Biochemist: The target is a Knr4/Smi1-like domain-containing protein from Paenibacillus. How does a helical minibinder cover a site that sets greasy loop side chains beside largely polar strands?

The target sequence is MWRIDHENKYKPLDLNIVGEVETTLGYKLPKSYIELLGIQNGGELQKNVIHCEKKTGTKSVCTGRFYPLEKVAINFQEHINIIEEQLAFSDHNRDIYQSYKMILPISVENHGYVCLDYRNSLTDPSVVYFYDEDLVDYYIASSFDDFLKKLFSLDLM

The binder starts as MTERERERQQLIRIIRRVQELEGKVRAGTATPEEAEQFRNLDIYVTDQAEENPAFAEIVRELQ

In silico complex, binder last:
Amino acid sequence: MWRIDHENKYKPLDLNIVGEVETTLGYKLPKSYIELLGIQNGGELQKNVIHCEKKTGTKSVCTGRFYPLEKVAINFQEHINIIEEQLAFSDHNRDIYQSYKMILPISVENHGYVCLDYRNSLTDPSVVYFYDEDLVDYYIASSFDDFLKKLFSLDLM
Amino acid sequence: MTERERERQQLIRIIRRVQELEGKVRAGTATPEEAEQFRNLDIYVTDQAEENPAFAEIVRELQ
Repeated sequence: MWRIDHENKYKPLDLNIVGEVETTLGYKLPKSYIELLGIQNGGELQKNVIHCEKKTGTKSVCTGRFYPLEKVAINFQEHINIIEEQLAFSDHNRDIYQSYKMILPISVENHGYVCLDYRNSLTDPSVVYFYDEDLVDYYIASSFDDFLKKLFSLDLM
Repeated sequence: MTERERERQQLIRIIRRVQELEGKVRAGTATPEEAEQFRNLDIYVTDQAEENPAFAEIVRELQ
């Protein structure tokens, strides 16, 4: 369920590019994610807040703006570039930083990203929140279907 | 009204909604949707109060 974008800048999802994107990435995109983009190819959700898990409790984050599918691979390359820069600079946390090359950002707000997490499966990703200033991730959901069920809104009108 | 004051008023509305929903849950009159909304907003308010002392003060003032 999308917020209506009165700028009308979203091109309809071209189903032919799904396979090309999957081939470029090396990952299978969740059916529910493709179905969501089939309704509107990017933008902001009406229910756009979700809880994620920290070691010491929970954190509430905004899901931000989802990329249109045709921008996902380009934005993934930028994500990879950020990780590579940190690896060149730091001797600490190298294994976890290297692992972040297998999380796929699909939305952004400021420095926070909702990501499909392929670290345990190339075909059945979980969902994490990635914060690129601290290079940390927080667990959100076991699947994109579960992610959609957990969304809520701060809009009380 | 400034942008910061607008954000403060929105937070006050959220806190008051949590208090209202809490009453319904305790009375056994909350719908399933209201009970879910209560759980989500209560966690949200708790998280914000832990990270932001000014928000914690607002929560205390509205008790």

Structural biologist: Binder Gln10, Ile14 and Arg17, on helix 1, meet target Leu154 and Leu156. On helix 2, Asn40 and Leu41 touch target Phe152, Ile43 touches His51, Tyr44 lies against Ser60 and Leu154, and Asp47 meets Lys59 and Ser60. All structures and binding outcomes here are computed, not measured.

Biochemist: What happens with Asn40Trp and Ile43Gln in the binder?

Structural biologist: Predicted binding is far weaker. The Asn40 backbone hydrogen bond to target His51 and the packing of both old side chains cannot be followed, because the variant has no reliable placement. Either substitution could be responsible.

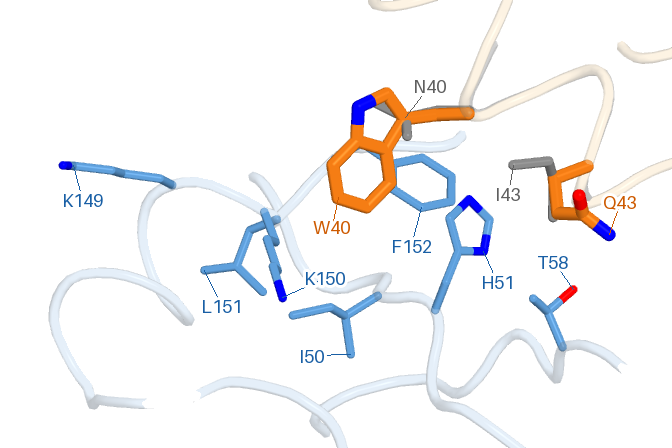
Asn40Trp and Ile43Gln laid onto the earlier pose near target His51, Thr58 and Phe152, with old side chains gray, new ones orange and target residues blue. In every panel, a dashed line is a polar contact in that particular model; the description keeps to bonds found in a majority of the models.

Biochemist: And Tyr44Ala?

Structural biologist: A large predicted loss. Alanine removes the ring that rests on target Ser60 and Leu154, and the pose becomes uncertain.

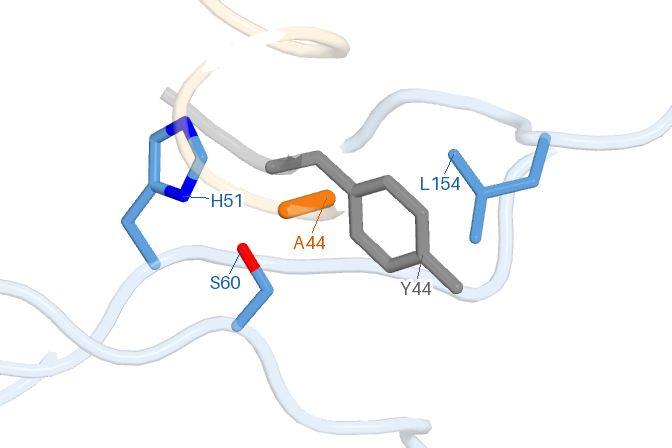
Tyr44Ala with target His51, Ser60 and Leu154.

Biochemist: What about Tyr44Leu?

Structural biologist: It ranks worse, again without a trustworthy pose. Leucine is hydrophobic, but may lack the broad face needed to span target Ser60 and Leu154.

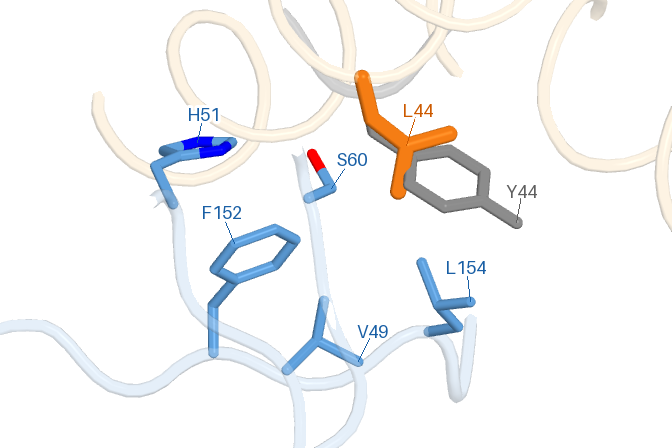
Tyr44Leu with target Val49, Ser60, Phe152 and Leu154.

Biochemist: How does Ile43Ser fare?

Structural biologist: Computed binding goes down, and the docking is unsettled. A small polar serine probably cannot replace isoleucine's packing against target His51.

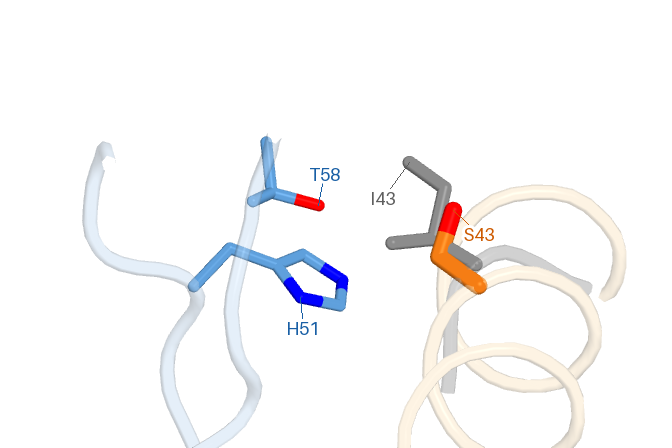
Ile43Ser with target His51 and Thr58.

Biochemist: And Ile43Leu?

Structural biologist: A large predicted gain, making this the baseline. Leucine keeps target His51 and also reaches Thr58, while binder Tyr44 picks up target Val49 and Asp47 packs against Ser60. Moving the branch one carbon outward seems to seat the helix better.

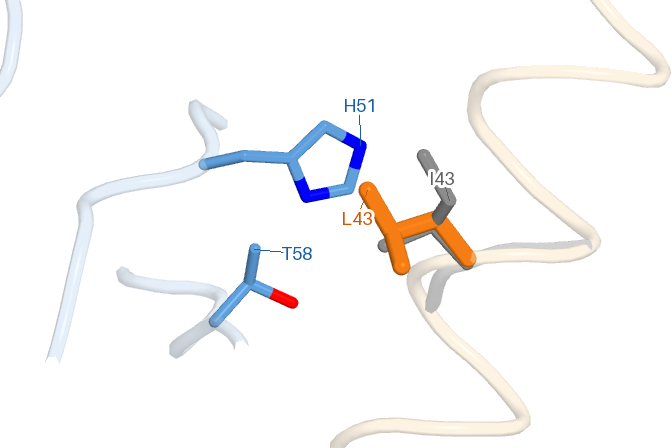
Ile43Leu with target His51 and Thr58.

Biochemist: What does Asp47Val do?

Structural biologist: Predicted binding is essentially unchanged, so the baseline stays. Valine still packs on target Thr58 and Lys59, but gives up aspartate's hydrogen bonds to Thr58 and Ser60. Binder Glu51 also loses its salt bridge to Lys59. Those polar bonds may barely repay the cost of shedding water.

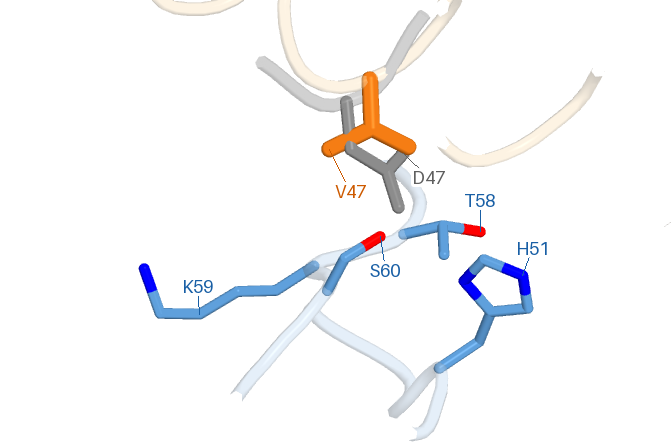
Asp47Val with target Thr58, Lys59 and Ser60.

Biochemist: Suppose Leu43Gln comes with Asp47Gln?

Structural biologist: The pair ranks far worse. Gln43 touches target His51 and trades packing on Thr58 for a hydrogen bond, while Gln47 keeps bonds to Thr58 and Ser60. Binder Tyr44 loses target Val49, and the Glu51 salt bridge goes. Hydrogen bonds apparently cannot replace the lost packing.

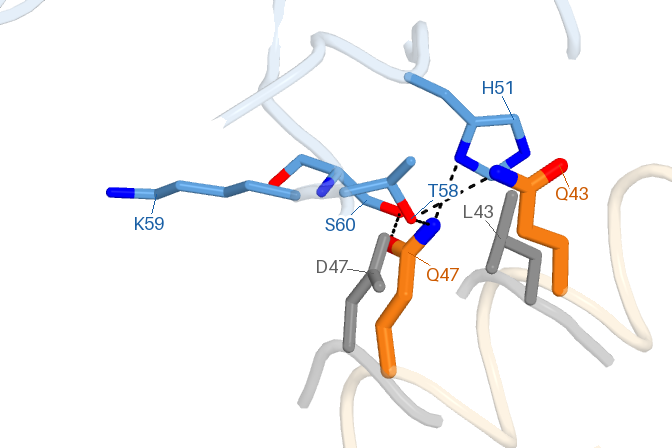
Leu43Gln and Asp47Gln with target His51, Thr58, Lys59 and Ser60.

Biochemist: What of Arg39Asp with Tyr44Trp?

Structural biologist: Predicted binding is stronger, and both enter the baseline. Tryptophan keeps target Ser60, Phe152 and Leu154, though not Val49, and binder Ile14 gains Leu156. Position 39 has no lasting contact either way. The larger ring plausibly covers the loop better, but this round cannot separate that from the charge reversal.

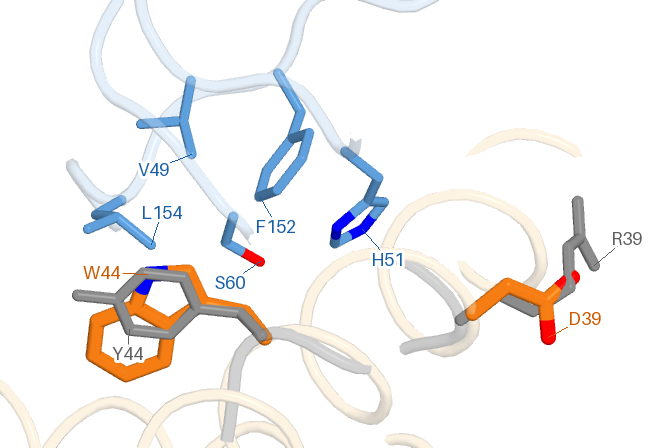
Tyr44Trp and Arg39Asp with target Val49, Ser60, Phe152 and Leu154.

Biochemist: And Arg17Ile with Glu51Tyr?

Structural biologist: Computed binding drops sharply. Position 17 shifts from target Leu156 to Met157, and binder Ile14 loses Leu156 too. Tyr51 replaces the Lys59 salt bridge with hydrogen bonds to target Lys54 and the Thr58 backbone. Binder Arg13 gains a bond to the Leu154 backbone, but uncovering Leu156 may outweigh these additions.

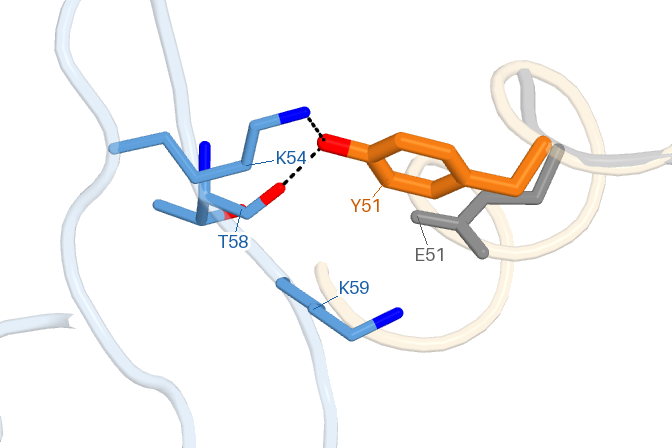
Glu51Tyr with target Lys54, Thr58 and Lys59.

Biochemist: What does Leu43Ile do in this background?

Structural biologist: It is predicted to destabilize the complex greatly. Isoleucine still touches target His51 and Thr58, yet binder Asp47 loses hydrogen bonds to Thr58 and Ser60. Since valine managed without those bonds, I read their loss as a symptom of a poorly seated helix.

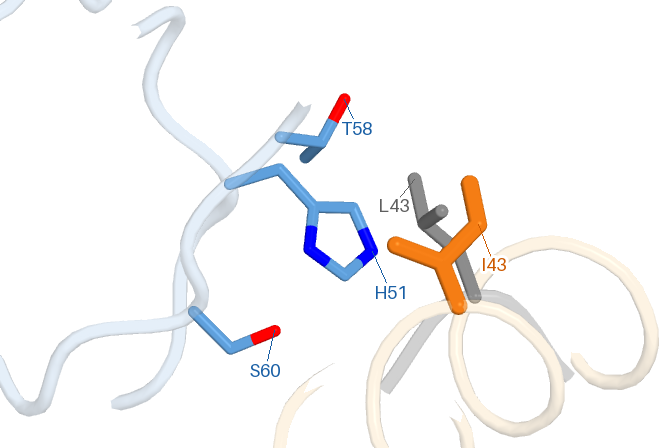
Leu43Ile with target His51, Thr58 and Ser60.

Biochemist: How about Asn40Thr?

Structural biologist: Predicted binding is much weaker. The backbone hydrogen bond to target His51 and the packing on Phe152 both persist, so the contacts don't explain it.

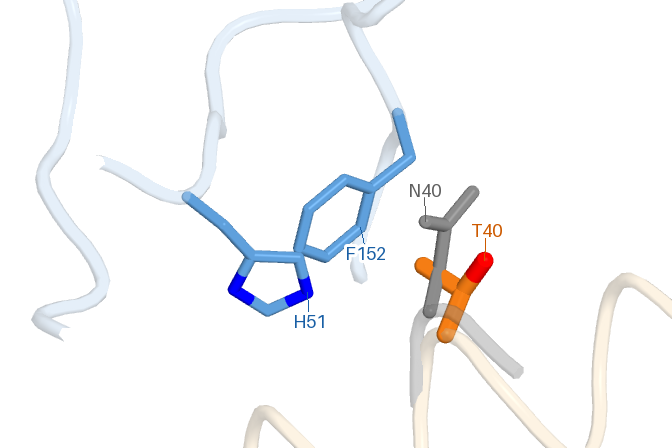
Asn40Thr with target His51 and Phe152.

Biochemist: And Leu41Gln with Leu43Glu?

Structural biologist: A large predicted loss. The leucines covered target Phe152, His51 and Thr58; now the binder docks differently. Gln41 meets target Pro12 and the Gly38 backbone, while Glu43 bonds to His6 and forms a salt bridge with Lys9. Making both positions polar probably removes the grip on the original site.

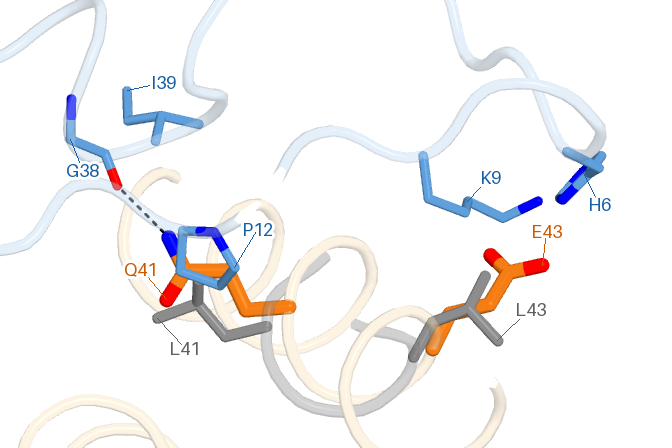
Leu41Gln and Leu43Glu, with the old binder laid onto the new pose, near target His6, Lys9, Pro12 and Gly38.

Biochemist: What comes of Glu36Phe with Glu51Leu?

Structural biologist: That ranks worse. Glu36 only grazes target Lys149, whereas Phe36 packs on Lys150. Leu51 forfeits the Lys59 salt bridge with no steady replacement, and binder Trp44 and Asp47 lose packing on Ser60. The new peripheral contact seemingly cannot offset a looser fit on the strands.

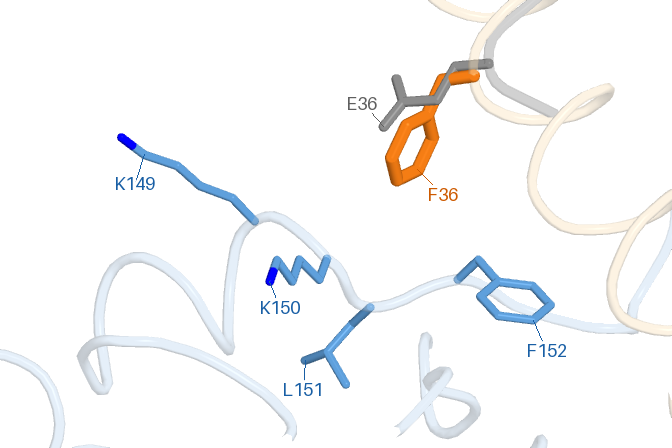
Glu36Phe with target Lys149, Lys150 and Phe152.

Biochemist: And Leu43Phe with Asp47Asn?

Structural biologist: Computed binding goes down. Phenylalanine keeps target His51 but misses Thr58. Asparagine still hydrogen-bonds to Thr58 and Ser60, but loses the Ser60 backbone bond and packing. A flat ring may fit less well than leucine, though either substitution could contribute.

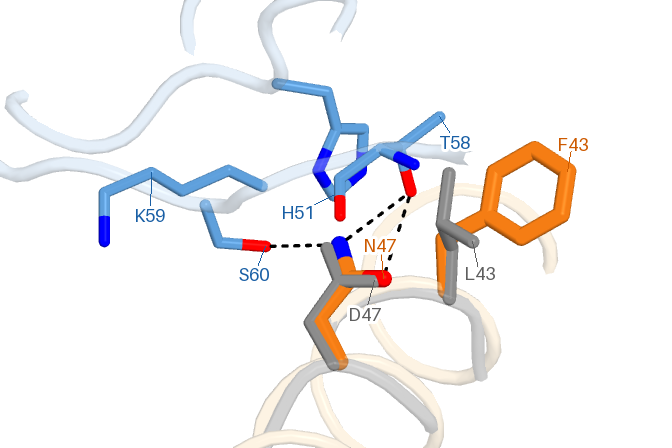
Leu43Phe and Asp47Asn with target His51, Thr58, Lys59 and Ser60.

Biochemist: What about Arg8Gln with Asp47Val?

Structural biologist: Together they are predicted to stabilize the complex, and both join the baseline. Position 8 makes no steady contact before or after. Valine again packs on target Thr58 and Lys59 without the hydrogen bonds; binder Trp44 loses Ser60, and Glu51 its salt bridge. Valine alone was neutral earlier, so the gain could reflect Gln8 or the changed background. The contacts don't settle it.

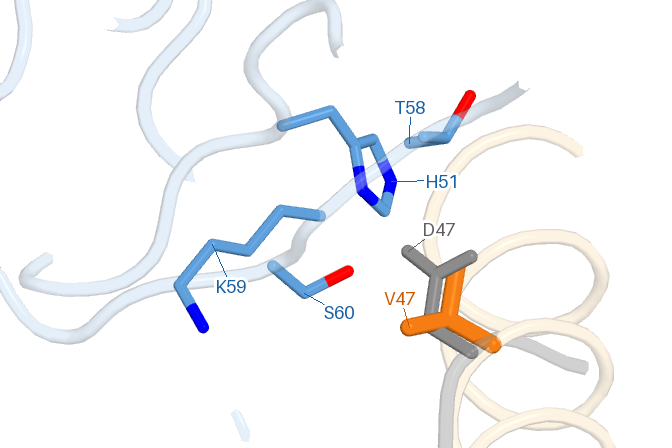
Asp47Val with target Thr58, Lys59 and Ser60.

Biochemist: How do Ile14Val and Glu61Ala fare?

Structural biologist: Computed binding holds about level, and neither is kept. The shorter valine only brushes target Leu154 and Leu156, where isoleucine packed, suggesting some tolerance at this edge. Position 61, on helix 3, has no regular target partner either way.

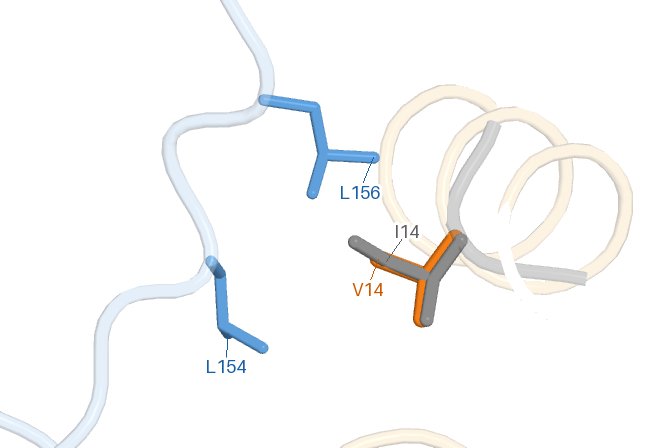
Ile14Val with target Leu154 and Leu156.

Biochemist: And Glu36Asn with Gln37Lys?

Structural biologist: A predicted loss. Asn36 gives up a faint contact with target Lys149. Lys37 swaps glutamine's light touch on Leu156 for a salt bridge and backbone bond to Asp155. Binder Arg13 and Arg17 make new contacts with Leu156, but Gln10 loses packing on Leu154 and Ile14 on Leu156. The polar bonds may draw the loop into a poorer fit.

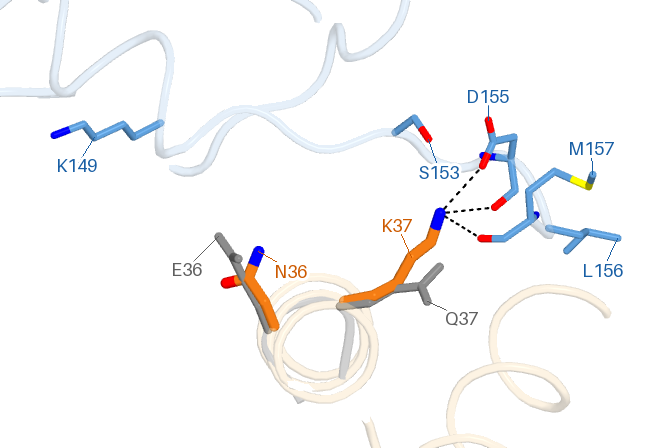
Gln37Lys and Glu36Asn with target Lys149, Asp155 and Leu156.

Biochemist: What about Gln9Ala with Glu22Asp?

Structural biologist: Predicted binding hardly moves, so the baseline stands. Neither helix 1 position engages the target steadily, before or after.

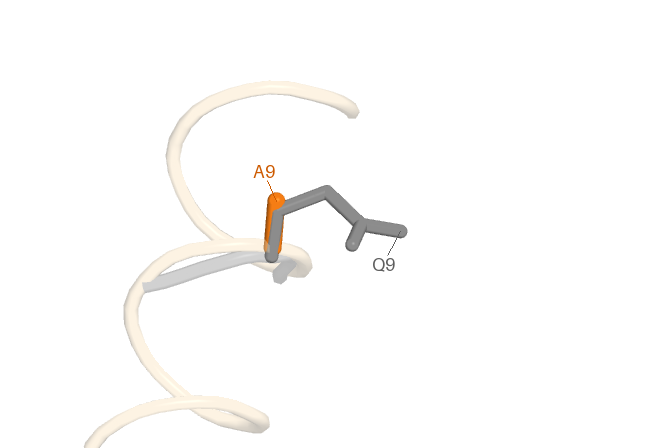
Gln9Ala, with no target residue close enough to be drawn.

Biochemist: Which design comes out best overall?

Structural biologist: The one carrying Arg8Gln, Arg39Asp, Ile43Leu, Tyr44Trp and Asp47Val. It ranks far better than the start, with a confidently predicted interface.

Its sequence is MTEREREQQQLIRIIRRVQELEGKVRAGTATPEEAEQFDNLDLWVTVQAEENPAFAEIVRELQ

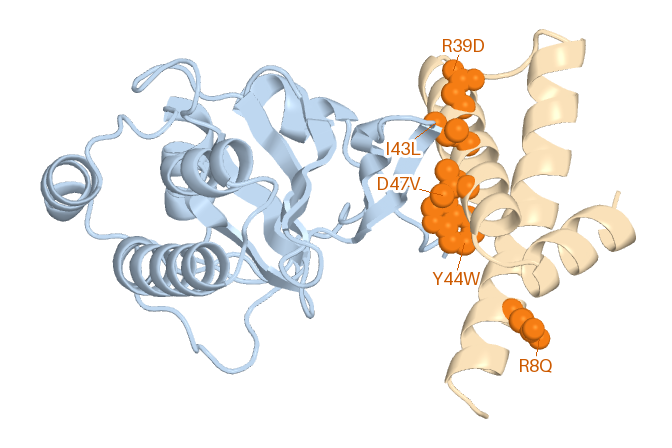
The whole final complex, target pale blue and binder pale orange, with side chains that differ from the start as orange spheres.

Biochemist: So what does this target want from a binder?

Structural biologist: The predictions favor well-shaped packing along helix 2. Position 43 prefers leucine across target His51 and Thr58, even over its isomer isoleucine. Position 44 suits a large aromatic against Phe152 and Leu154. Asn40 and Leu41 cover Phe152, with the Asn40 backbone bonding to His51. Position 47 accepts valine or aspartate beside Thr58 and Lys59. On helix 1, Gln10, Ile14 and Arg17 cover the target's Leu154 and Leu156.

The predictions disfavor polar residues at 43, alanine or leucine at 44, and threonine at 40. Avoid trading hydrophobic packing for new hydrogen bonds or salt bridges, since the variants that did so rank worse.